Target, an N-acetyltransferase from Halobacteria: MSVRTATPNDVTAISRIATAAWETDYPDILSRETAEDGVRDWYGPEQLESELVESQTILLVAERDGSVVGFAHATWHETDREGYILRLYVHPDHRRKGIGQTLLERTCDELFEHDIDPINAMVLSANEPGAEFYEGFGFEFADESETETGGERHPESRYVLDNESRV

Starting minibinder: HLTREEVYELNERIAERVVRELRERIHRKYGLLPDEVEVEIAVFDTAGLVITIIKIFDKSGKPVAFFPIAEPYVNEKNR

Here is the predicted structure of the unmutated complex.
Amino acid sequence: MSVRTATPNDVTAISRIATAAWETDYPDILSRETAEDGVRDWYGPEQLESELVESQTILLVAERDGSVVGFAHATWHETDREGYILRLYVHPDHRRKGIGQTLLERTCDELFEHDIDPINAMVLSANEPGAEFYEGFGFEFADESETETGGERHPESRYVLDNESRV
Amino acid sequence: HLTREEVYELNERIAERVVRELRERIHRKYGLLPDEVEVEIAVFDTAGLVITIIKIFDKSGKPVAFFPIAEPYVNEKNR
Repeated sequence: MSVRTATPNDVTAISRIATAAWETDYPDILSRETAEDGVRDWYGPEQLESELVESQTILLVAERDGSVVGFAHATWHETDREGYILRLYVHPDHRRKGIGQTLLERTCDELFEHDIDPINAMVLSANEPGAEFYEGFGFEFADESETETGGERHPESRYVLDNESRV
Repeated sequence: HLTREEVYELNERIAERVVRELRERIHRKYGLLPDEVEVEIAVFDTAGLVITIIKIFDKSGKPVAFFPIAEPYVNEKNR
């Protein structure tokens, strides 16, 4: 298993993984229509190609046995130099093999190398496995608020990792 | 389907409403008045999504509110 920067050839695989993750993880929390729209709009081929050229974007893929099986997407806010992990997905068939932890480690390392500190991860509060994943890596719970997307509000928890606290 | 420009306008309207709600909540919880807090808004435009993050701080720089807004858009070429 290896982790590398995404290239344009990875767009179809990334879109496929995002679709599988949205269909598996979000149907119980968001409406079905909103979840499908999110995948189409956020990680469709044209959007991913544009994303690959953005200077403030980190987009990594994990490969296993010649196939892309996961990805991590992060950015930062230049003014306050804070990082945001936007999405971290491992294909459902490849979970619990350390792929997510490796993707997260490499994403955080790249953010810290750009002098980005702290790193924020937002997790829907109903997503207990996601919260445990970030906590197990060394993120600390900071607060809970709401998020609004697609006209729906859901509780969302913010987890923070400082460079001094990284594992 | 909303265009990129329409999403920016929508997020701005949502953010204005949310800031008013957060100011009321902050006042009830902490007793802070509007001139005793600072509002910071960060906007990201990535992968067909506009993300707006509202952060509010007290005078000492302590965060007292955090609220993300995320809305997808379609590029005109995809319509």

Every structure and binding outcome here is a computed prediction, not a measurement.

## Candidate 1: N78H

Q: True or false: N78H, in a binder loop, would boost predicted affinity.

A: False; predicted affinity goes down, and the start remains the running best. Neither design can be placed reliably on the target, so contacts cannot explain why.

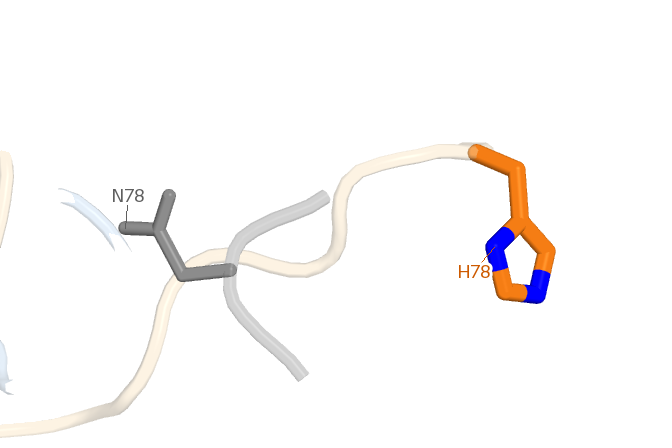
N78H, with no target residue close enough to draw; close-ups show old side chains in gray, new ones in orange and target residues in blue. Throughout, dashed lines are the polar contacts of just the one model drawn; some don't hold up in repeat predictions, and the text doesn't count them.

## Candidate 2: T46K

Q: Is T46K, in binder strand 1, expected to worsen binding?

A: Yes, modelled binding is worse. The binder's position is still too uncertain to suggest a cause.

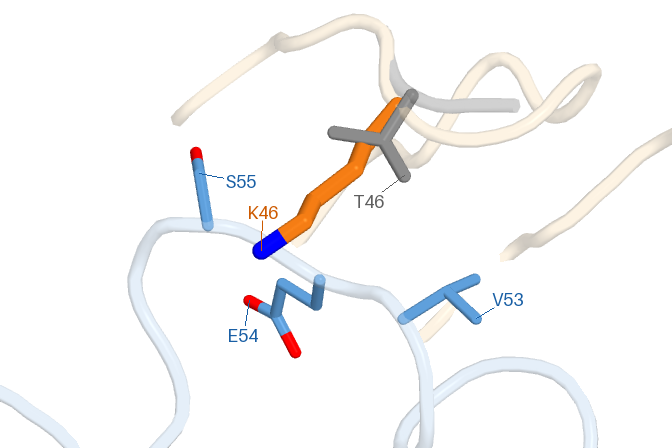
T46K, overlaid near target V53, E54 and S55.

## Candidate 3: P68R

Q: Claim: P68R, in strand 3, makes a better predicted binder than the running best. Agree or disagree?

A: Agree, it is predicted to bind far better and becomes the running best. A well-defined complex appears, with R68 making backbone hydrogen bonds to target E146, T147 and E148. It also rests against target T147 and forms a salt bridge with E156, despite nearby R87. Proline lacks a backbone NH, so replacing it probably permits strand pairing, while arginine adds a complementary charge.

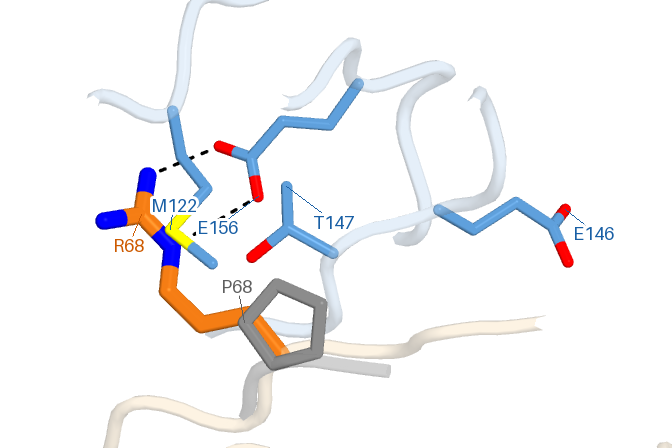
P68R with target M122, E146, T147 and E156.

## Candidate 4: I53N and F66N

Q: Does predicted binding survive I53N in strand 2 and F66N in strand 3 intact?

A: No, it weakens in the model. I53 lies against target Y84 and M122, whereas N53 has no lasting partner. F66 covers target M122, D143, E144, S145 and R158; N66 keeps only S145. Lost hydrophobic packing is a likely cause, though neither mutation is tested alone.

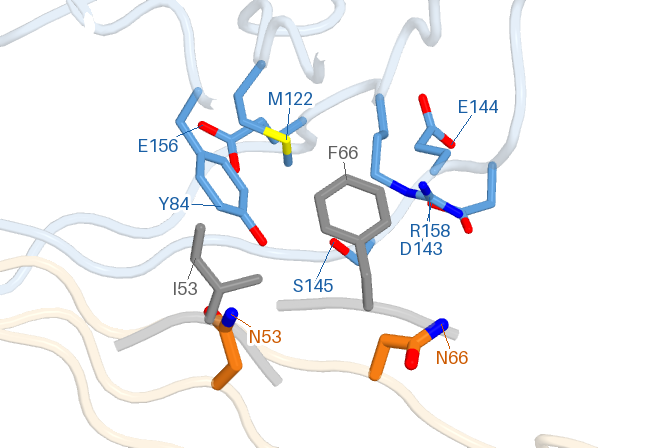
I53N and F66N with target residues including Y84, M122 and S145.

## Candidate 5: A70S

Q: True or false: A70S, in strand 3, would raise computed affinity.

A: False; computed affinity stays level, and alanine is kept. The backbone hydrogen bond to target E148 persists and another forms to T149, but neither uses serine's hydroxyl.

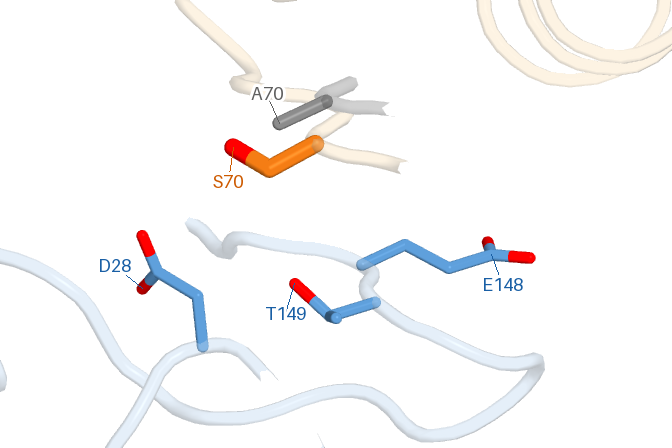
A70S with target D28, E148 and T149.

## Candidate 6: T46Y

Q: Is the T46Y variant predicted to bind the target worse?

A: Yes, predicted binding is worse. Threonine's hydrogen bond to target E51 gives way to tyrosine contacts with W42, Y43, H73 and R87. Binder A47 loses its bond to target E51, and binder L49 shifts from target W42 to Y26, suggesting that the ring disturbs its neighbours.

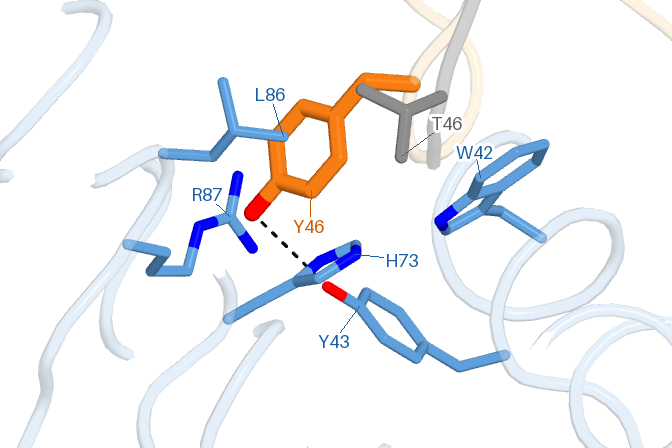
T46Y, overlaid near target W42, Y43, H73 and R87.

## Candidate 7: F44M

Q: Claim: F44M, in strand 1, improves predicted binding. Agree or disagree?

A: Agree, modelled binding is far better, and F44M joins the running best. Both side chains touch target T75, W76, H77 and Y84, so that list alone explains little. Nearby, binder T46 switches its hydrogen bond from target E51 to T57 and settles against T75. Flexible methionine may let the strand seat better.

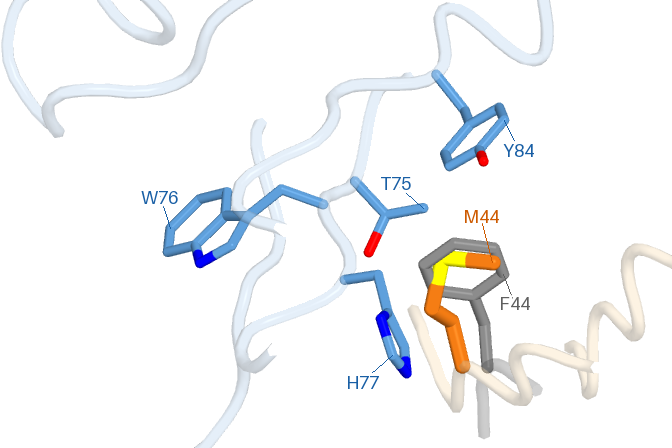
F44M with target T75, W76, H77 and Y84.

## Candidate 8: F66L

Q: Does modelled binding survive F66L intact?

A: Yes, it is predicted to stay about equal, and F66 is retained. Leucine meets the same target residues, M122, S145 and R158, suggesting that hydrophobic bulk suffices without an aromatic ring.

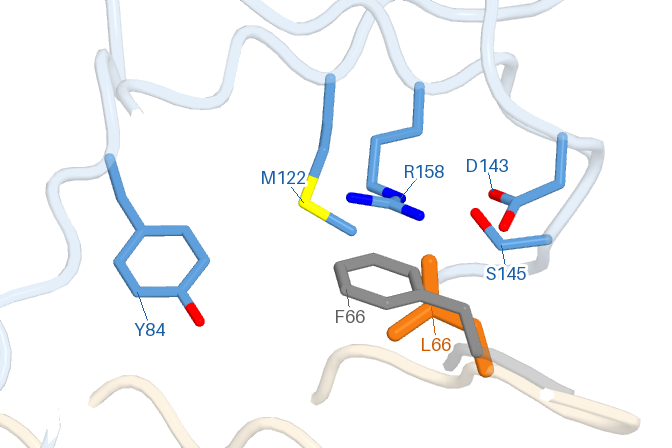
F66L with target residues including M122, S145 and R158.

## Candidate 9: T46Y

Q: True or false: with M44 in place, T46Y would boost predicted affinity.

A: False; predicted affinity falls sharply. Tyrosine presses against target E51, H73, T75 and L86 but gives up threonine's hydrogen bonds to T57 and H73. Extra bulk appears a poor substitute for that compact polar fit.

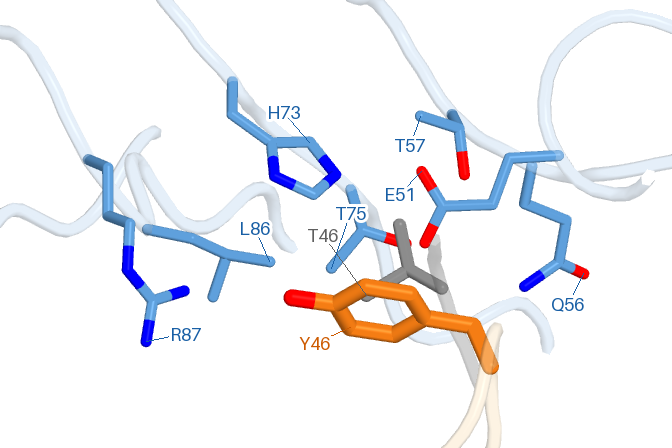
T46Y with target residues including T57, H73 and T75.

## Candidate 10: A47L and A70M

Q: Are A47L, in a loop, and A70M together expected to worsen binding?

A: No, predicted binding is better, and both enter the running best. L47 nestles among target Y43, L48, E51, T57, L59 and H73, where alanine offers only a backbone hydrogen bond to E51. M70 keeps the backbone bonds to target E148 and T149 and adds packing against T147. Greater nonpolar burial probably helps, though the credit cannot be divided.

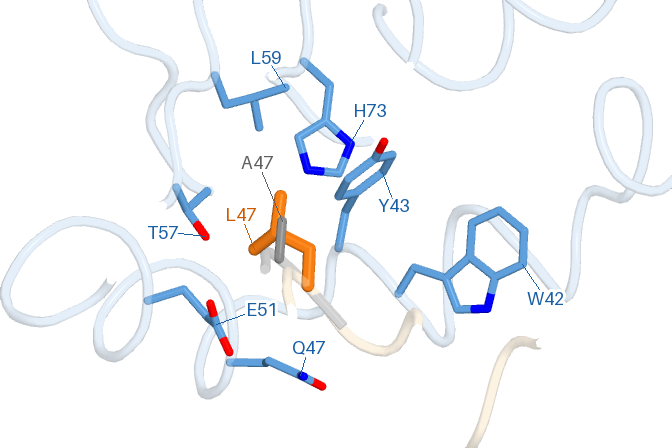
A47L with target residues including Y43, L59 and H73.

## Candidate 11: R68E

Q: Claim: R68E makes a better predicted binder than the running best. Agree or disagree?

A: Disagree; it is predicted to bind far worse. R68 pairs with the target backbone and forms a salt bridge with target E156; with E68, no reliable complex emerges. Glutamate still has a backbone NH, so charge repulsion is a plausible cause.

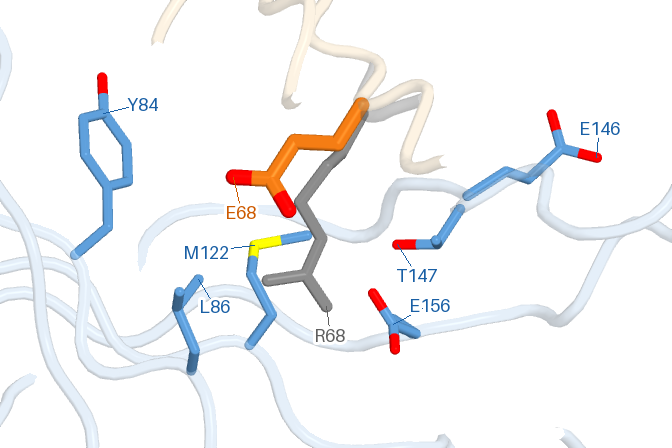
R68E, overlaid on the earlier complex near target M122, T147 and E156.

## Candidate 12: N78T

Q: Does predicted binding survive N78T intact?

A: Yes, it holds level in the model, and N78 stays. Asparagine only grazes target D41, E46 and Q47, and threonine makes no stable contact, so there seems little to lose.

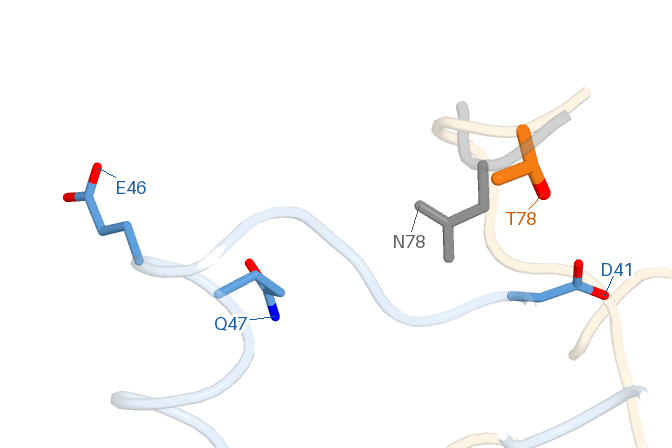
N78T with target D41, E46 and Q47.

## Candidate 13: F66Y

Q: True or false: F66Y would increase modelled affinity.

A: False; modelled affinity drops. Tyrosine keeps the packing with target M122, S145 and R158 and gains a backbone bond to S145, while binder M70 loses its packing against target T147. The hydroxyl may nudge the strand, but the contacts give no clear explanation.

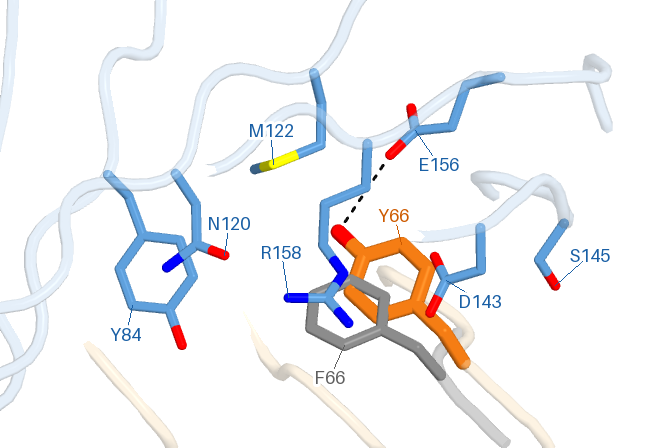
F66Y with target residues including M122, S145 and R158.

## Candidate 14: R17V and T46N

Q: Is a variant combining R17V, in helix 1, with T46N predicted to bind worse?

A: Yes, computed binding is worse. Valine loses arginine's salt bridge to target E148, along with its proximity to the like-charged R153. N46 preserves the hydrogen bonds to target T57 and H73, while binder M70 slips off target T147. Either mutation could be responsible.

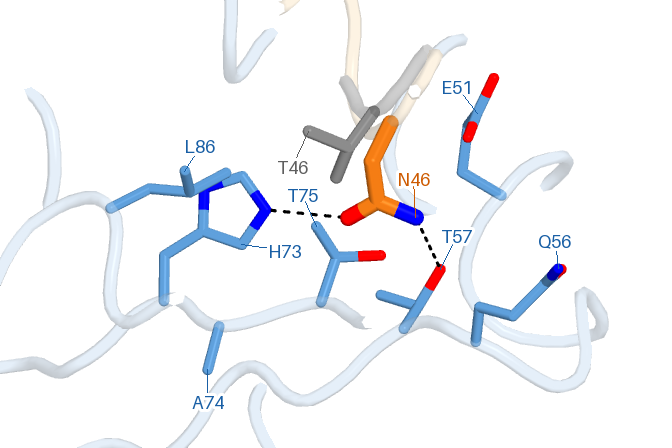
T46N with target residues including T57, H73 and T75.

## Candidate 15: R17E

Q: Claim: R17E beats the running best in predicted binding. Agree or disagree?

A: Disagree; the prediction is about equal, and R17 stays. Glutamate makes no lasting contact, so losing attraction to target E148 may be offset by relieving repulsion from R153. The lost salt bridge alone therefore seems unlikely to explain candidate 14.

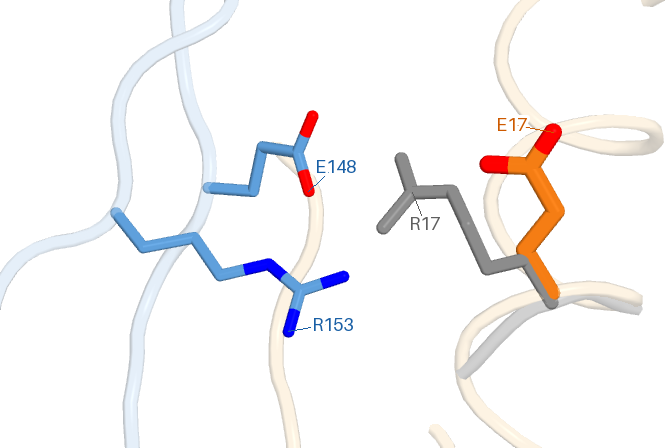
R17E with target E148 and R153.

## Candidate 16: D45N and I69R

Q: Does computed binding survive D45N in strand 1 and I69R in strand 3 intact?

A: No, it is predicted to weaken greatly. N45 removes a negative charge near target E51, and R69 forms a salt bridge with target E148, which isoleucine only brushes. However, binder R17 loses its own bridge, and binder E40 and K55 approach like charges on target E82 and R158. Local gains may come with a wider misfit, attributable to neither mutation alone.

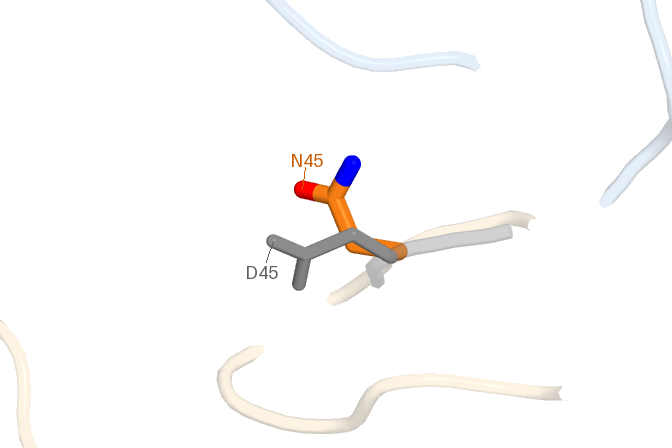
D45N, with no target residue close enough to draw.

## Candidate 17: F66Y and I69K

Q: True or false: F66Y with I69K would boost predicted affinity.

A: False; predicted affinity drops steeply. Y66 gains a hydrogen bond to target E156, and K69, like isoleucine, hardly reaches target E148. Binder R68 loses its packing and side-chain bond with target T147. Both candidates with a positive residue at 69 fare very poorly, hinting that isoleucine supports the strand, although each carries another mutation.

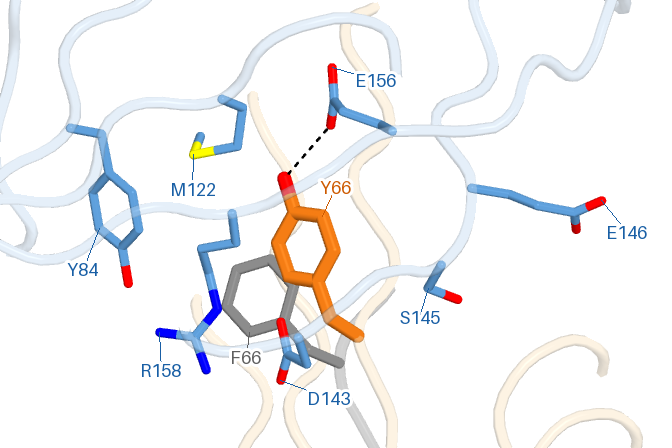
F66Y with target residues including S145, E156 and R158.

## Candidate 18: E71R

Q: Is E71R, in strand 3, expected to make binding worse?

A: Yes, modelled binding is worse. E71 lies against target T149 and hydrogen-bonds to the backbone of G150; arginine merely skims E148. Its side chain cannot replace glutamate as a hydrogen-bond acceptor, which may loosen this end of the strand.

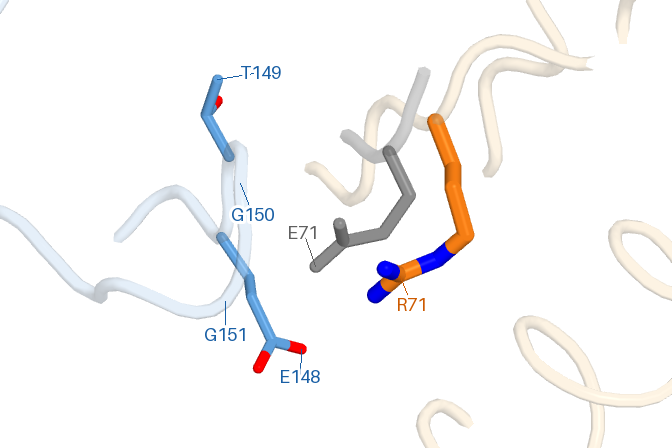
E71R with target E148, T149, G150 and G151.

## What the predictions favor

The overall best is candidate 10, which carries F44M, A47L, P68R and A70M and is predicted to bind far better than the start.

Its sequence: HLTREEVYELNERIAERVVRELRERIHRKYGLLPDEVEVEIAVMDTLGLVITIIKIFDKSGKPVAFFRIMEPYVNEKNR

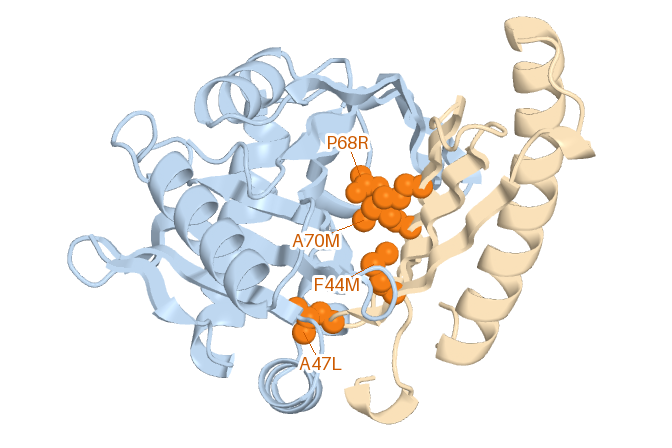
The final complex, with the target pale blue, the binder pale orange and side chains that differ from the start as orange spheres.

The predictions favor a binder whose strand 3 pairs with the target backbone at E146 and E148, with arginine at binder position 68 reaching target E156. Along that strand, they favor phenylalanine or leucine at 66 and glutamate at 71. On strand 1, they prefer flexible methionine at 44, against target W76 and Y84, and compact threonine at 46, bonded to target T57 and H73. Binder L47 and M70 help as a pair, and I53 supplies further hydrophobic packing.

In the binder, the predictions disfavor proline or glutamate at 68, tyrosine at 46 or 66, and arginine at 71. Less certainly, since the evidence comes from paired mutations, they also argue against asparagines at 53 and 66 and a positive charge at 69.